Substitutions in a minibinder against a Streptomyces acyl carrier protein

A serine at the start of a helix, the residue that bears the phosphopantetheine arm in this protein family, marked the site on the target, an acyl carrier protein from Streptomyces. The binder was a helical design of 91 residues.

Target sequence: MSDAVLAVLIDTLVTRFDTPPGSADAHTSLGETAVDSLALVELGLILEERLGTPVPEGVLHPEQTLREAAQALAALHSSGPAPVSAPPAFS

Starting binder: MDELEREVREVLRKYADATSEEAARELLEELKENLRELERRLPGSPKVAELMRAYKYALRAFRRGDDIADIADDVREILRRILEVVIEAEQ

Here is the predicted structure of the unmutated complex.
Amino acid sequence: MSDAVLAVLIDTLVTRFDTPPGSADAHTSLGETAVDSLALVELGLILEERLGTPVPEGVLHPEQTLREAAQALAALHSSGPAPVSAPPAFS
Amino acid sequence: MDELEREVREVLRKYADATSEEAARELLEELKENLRELERRLPGSPKVAELMRAYKYALRAFRRGDDIADIADDVREILRRILEVVIEAEQ
């Protein structure tokens, strides 16, 4: 889950935010990617679209590593704590 | 004249009748840069925070493919609000 989200985040930074390929990894802070408060707005909207979930204000902030940001984003995909019961079977 | 005020007036003049997707994209980029500078000058300003939220909604509408003419109108209105804030701050 969060590894896939991390890949999306890095790809977005590289393709849309002028982050040189290979210059950002899981340990890079979000602020090191030349992202400021306005860029975070745009990033959140792009990630909303790519991940299919709203990205509320405050989820992303410059002090996070990209791994931490991906984990926070992955938590949004969670529809809450997983219930102990199994989901209904589908055919 | 204040440099930000001059820049915003120039953007409003240059894109006064802009209704194409490309012009709206350029308007949104100019708005982003002007808001970045305004935030730098007035960190924590509630008026700036309101304008940043308005930018978010305009950008979201643009990425959804909403009506370009309406988006351009919204962006020009935000730019006029930036002028008001800059002029008020000079006094």

That serine, target S37, led into a helix displaying hydrophobic L38, V41 and L45 beside acidic E42, E48 and E49. The binder faced it with its second and third helices. All structures and effects here came from computational prediction, with nothing measured. Each candidate carried substitutions in the binder and was compared with the reference, the best design up to that point.

1. R36M+M52L+L59Y was predicted to be strongly deleterious. In the starting binder, R36 formed a salt bridge with target D36, M52 lay against target S37 and L38, and L59 against target E42 and L45. The candidate could not be placed reliably, so neither its new contacts nor the responsible substitution could be identified.

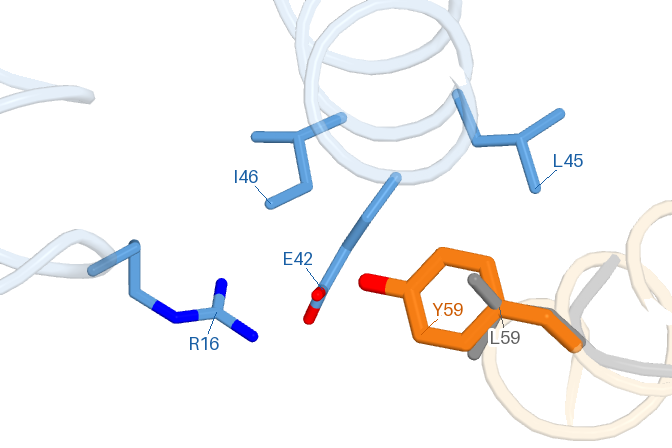
L59Y overlaid on the earlier pose near target R16, E42, L45 and I46, with the old side chain gray, the new one orange and target residues blue. Here and below, any dashes link polar atoms that lie close in one sampled model; a bond that most other predictions lack is treated as absent in the text.

2. L59F alone was predicted to be deleterious. The binding mode became uncertain once this third-helix leucine was replaced. A rigid aromatic ring may fit poorly against target E42 and L45, which could also apply to the tyrosine tried before.

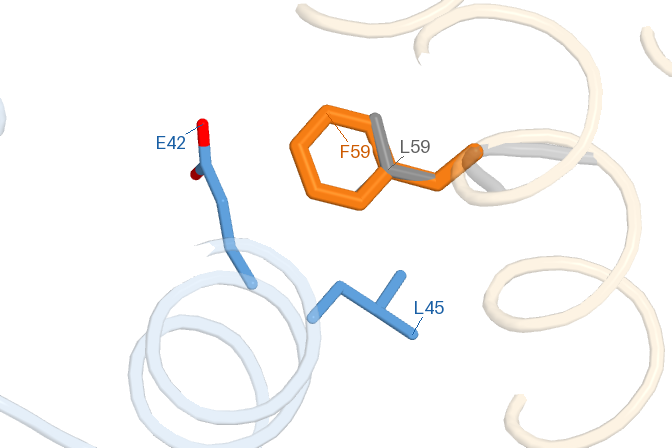
L59F overlaid on the earlier pose, with target E42 and L45.

3. For R60N, the prediction was strongly deleterious. Binder R60, on the third helix, both rested on target L45 and paired with target E48. No dependable pose emerged, but a short, uncharged asparagine would be expected to do neither job well.

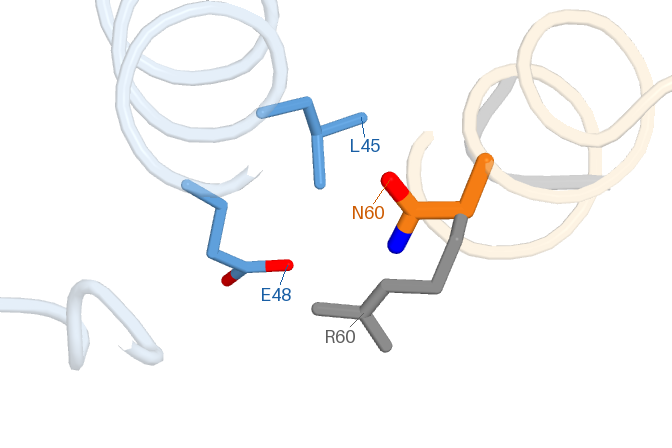
R60N overlaid on the earlier pose, with target L45 and E48.

4. L35F+E39N+R63S was predicted to be deleterious. Binder L35 had touched target L38, and binder E39 had hydrogen-bonded to target S37. Binder R63 had lain on target I46 and paired with E49, though close to the like charge of target R16. Serine would remove that repulsion along with the salt bridge, but the pose was uncertain and the effects inseparable.

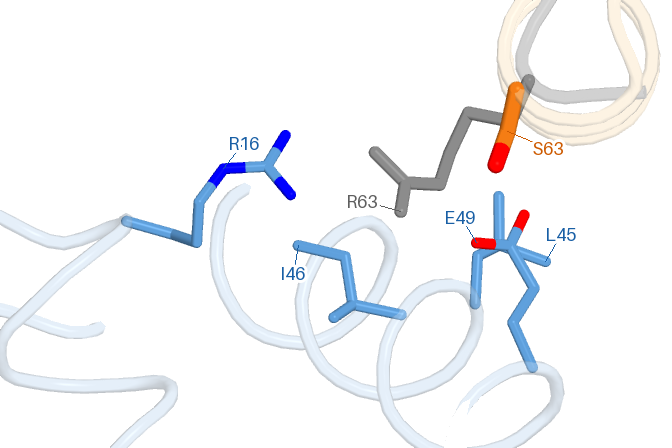
R63S overlaid on the earlier pose, with target R16, L45, I46 and E49.

5. M52I was predicted to be strongly beneficial, and became the reference. On the third helix, methionine had contacted target S37 and L38, whereas isoleucine kept only L38. The contacts alone did not explain the gain. Perhaps a compact, branched side chain seated against that leucine with less flexibility to lose.

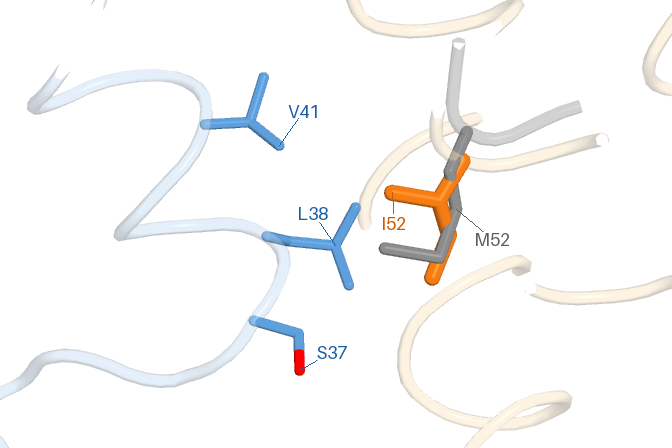
M52I with target S37, L38 and V41.

6. K56F had a strongly deleterious predicted effect. In the reference, binder K56 lay across target V41 and L45 and formed a salt bridge with target E57. Phenylalanine preserved the hydrophobic contacts but lost the bridge, suggesting that this third-helix position needed a polar tip as well as a nonpolar stem.

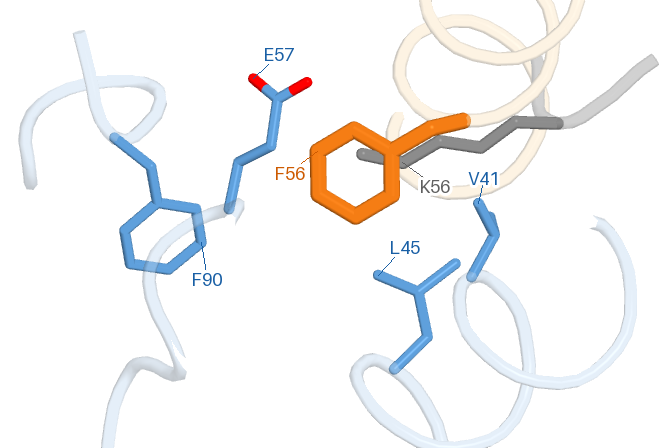
K56F with target V41, L45, E57 and F90.

7. L35W+I52W+R60E was predicted to be strongly deleterious, and left the binder's placement unresolved. Binder L35 and I52 had both met target L38, where tryptophans could have caused crowding. Glutamate at binder position 60 would also set a negative charge against target E48, the arginine's former partner. Either problem might have sufficed.

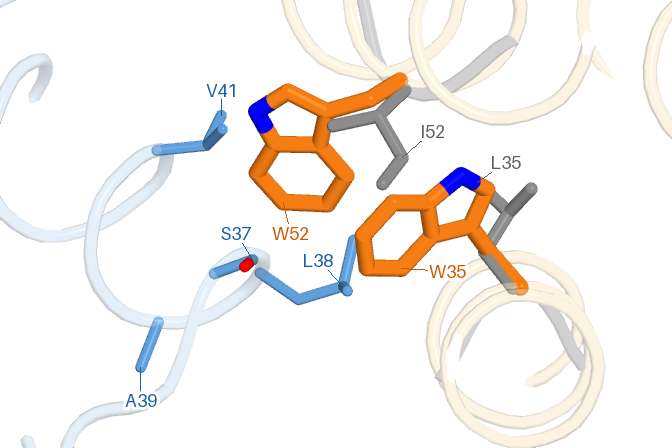
I52W and L35W overlaid on the earlier pose, with target S37, L38, A39 and V41.

8. With K32P, the predicted effect was strongly deleterious. The lysine had leaned on target L38 and paired with target E42. Proline merely grazed L38 and offered no charge, and it may also have distorted the binder's second helix. A new contact between binder R36 and target D36 did not compensate.

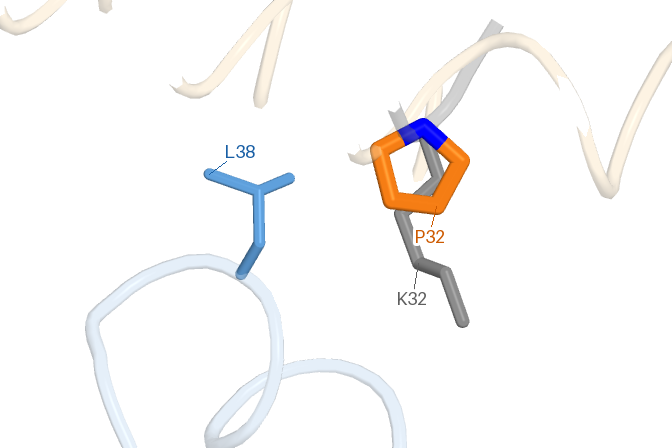
K32P beside target L38, with the old binder overlaid on the new pose.

9. R36Y was predicted to be strongly deleterious. The arginine, on the second helix, had formed a salt bridge with target D36, which neutral tyrosine could not reproduce. The candidate had no trustworthy pose, but lost charge pairing was a plausible cause, consistent with the earlier candidate containing R36M.

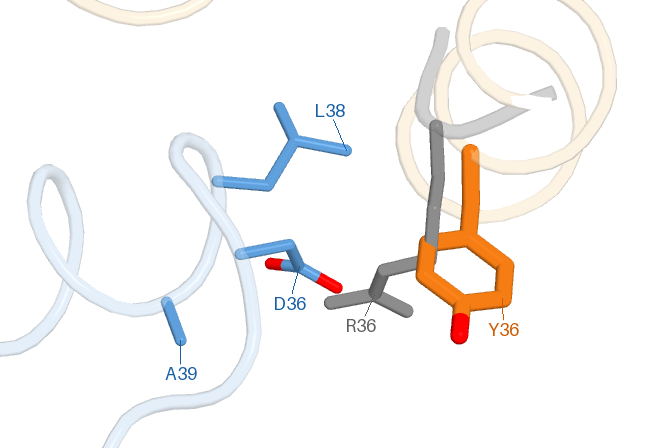
R36Y with target D36, L38 and A39.

10. K56R was predicted to be beneficial and was carried forward alongside M52I. Arginine kept the contacts with target V41 and L45, exchanging the salt bridge to target E57 for a hydrogen bond to the backbone of target V55. Its longer reach and guanidinium group probably allowed this polar anchoring, which phenylalanine could not provide.

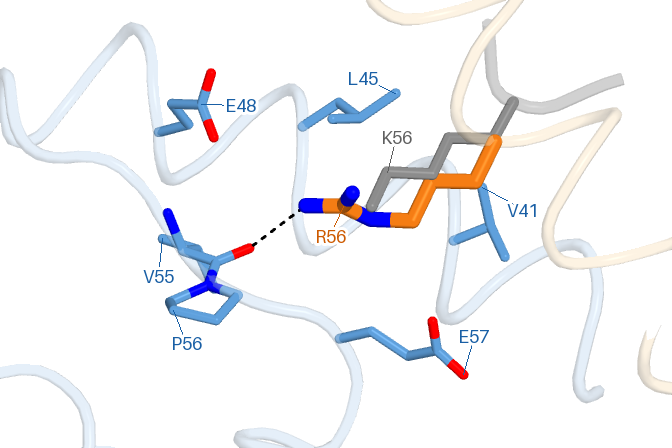
K56R with target V41, L45, E48, V55, P56 and E57.

11. E39D+R53Y+R60K came out as deleterious in the prediction. The shorter aspartate lost the hydrogen bond to target S37 and scarcely reached it. Binder Y53 lay against target E57 as the arginine had, and binder K60 retained both the L45 contact and the E48 salt bridge. The missing hydrogen bond was the most visible change, though it was never tested alone.

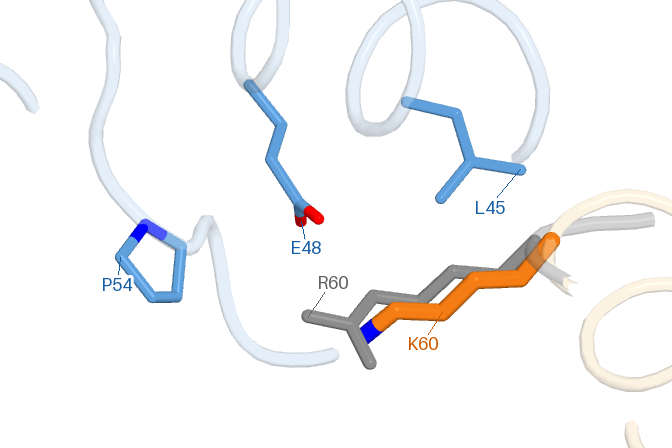
R60K with target L45, E48 and P54.

12. A54H+D66E+R81E was predicted to be beneficial, and all three substitutions entered the reference. None of the original residues had held a steady target contact. Binder H54, on the third helix, now lay against P88, A89 and F90 of the target's C-terminal tail and hydrogen-bonded to the backbone of P88 and A89. Binder E81, on the fourth helix, met target F90, while E66 stayed out of contact in a loop. The unchanged binder E50 also gained contact with target F90 and hydrogen bonds to S91. Engaging the tail probably explained the gain, but no single substitution could be credited.

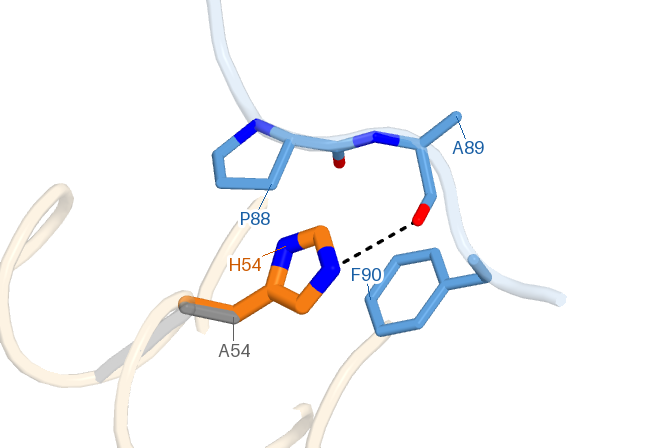
A54H with target P88, A89 and F90, the old binder overlaid on the new pose.

13. E39K+R63E+I78Y was predicted to be strongly deleterious. In the reference, binder E39 hydrogen-bonded to target S37, binder R63 touched target L45 and paired with E49, and binder I78 met target F90. No reliable complex was obtained. Placing glutamate opposite target E49 was one likely liability, but the other charge reversal or the bulkier tyrosine could have contributed.

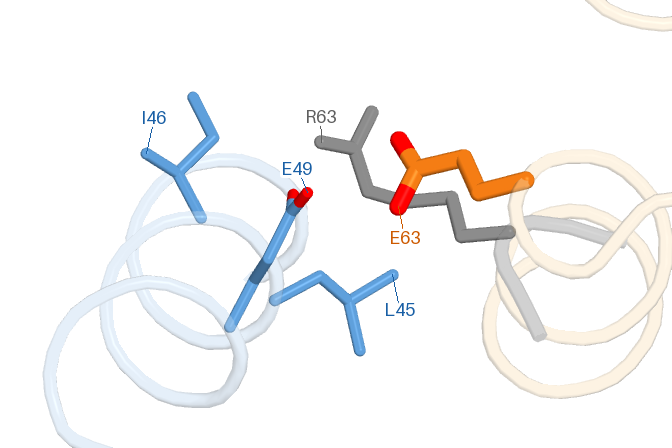
R63E with target L45, I46 and E49.

14. The predicted effect of R60P was strongly deleterious, with no well-defined pose. Proline could not replace the arginine's salt bridge to target E48, was unlikely to cover target L45 as well, and risked kinking the binder's third helix.

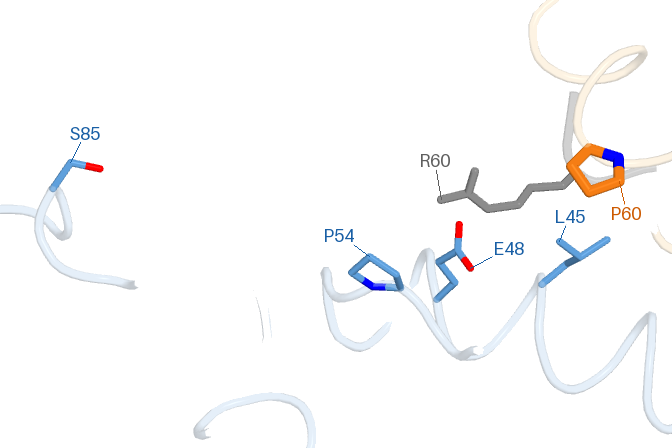
R60P with target L45, E48, P54 and S85.

15. E50S+R60I+E77D was predicted to be strongly deleterious. Binder I60 still touched target L45 but lost the E48 salt bridge. The shorter binder S50 let go of target F90 and S91, binder D77 no longer reached F90, and binder H54 lost its packing against target P88. A new salt bridge from binder R53 to target E57 did not offset these changes. Losses on both the target's helix and its tail probably contributed.

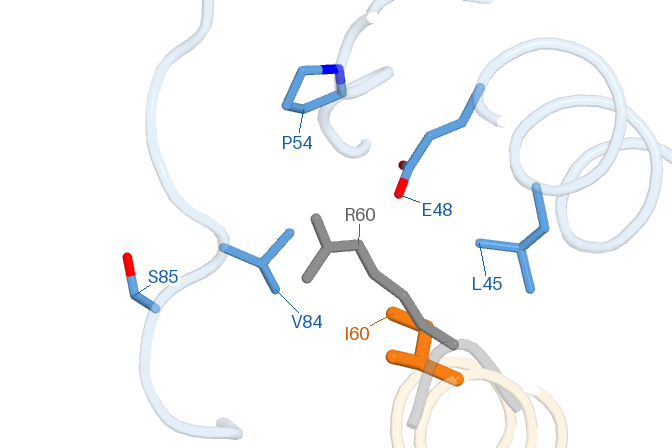
R60I with target L45, E48, P54, V84 and S85.

16. T19S was predicted to be neutral, and the reference stood. Neither threonine nor serine in this binder loop made steady contact with the target, so removing a methyl group presumably mattered little.

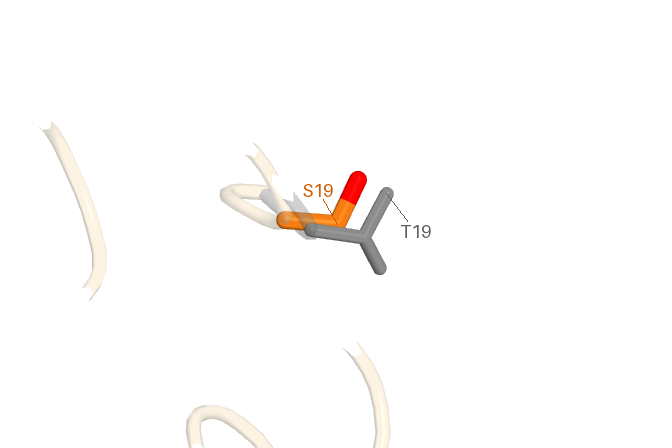
T19S, with no target residue near enough to be drawn.

The best design overall was candidate 12, carrying M52I+A54H+K56R+D66E+R81E. Its modelled interface was confident, and it was predicted to be much better than the starting binder.

Final binder: MDELEREVREVLRKYADATSEEAARELLEELKENLRELERRLPGSPKVAELIRHYRYALRAFRRGEDIADIADDVREILREILEVVIEAEQ

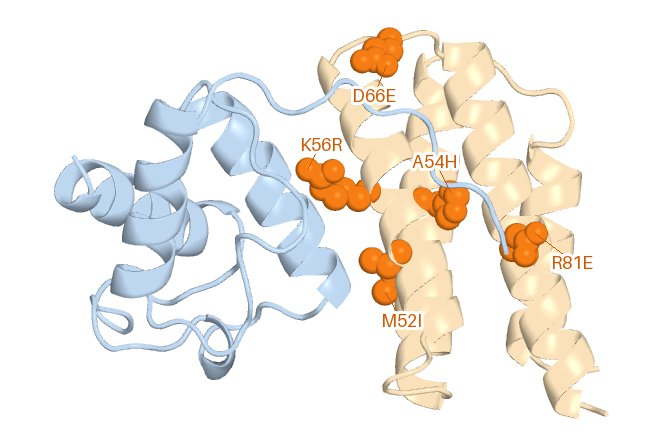
The final complex, with the target pale blue, the binder pale orange and side chains that differ from the start as orange spheres.

The predictions favored a binder that covered target L38, V41 and L45 with moderately sized hydrophobic side chains, at binder L35, I52 and L59, alongside binder Y55. Isoleucine at position 52 gave the largest isolated gain. Around this core they favored long, basic side chains: binder K32, R36, R60 and R63 paired with target E42, D36, E48 and E49, respectively, and binder R56 reached the backbone of target V55. Glutamate at binder position 39 had the length to hydrogen-bond to target S37.

The models also favored holding the target's tail, especially F90, with binder E50, H54, E77, I78 and E81, although that evidence came only from combined substitutions. They disfavored aromatic replacements at binder positions 36, 56 and 59, proline in the contacting helices, and loss of positive charge opposite the target's acidic residues.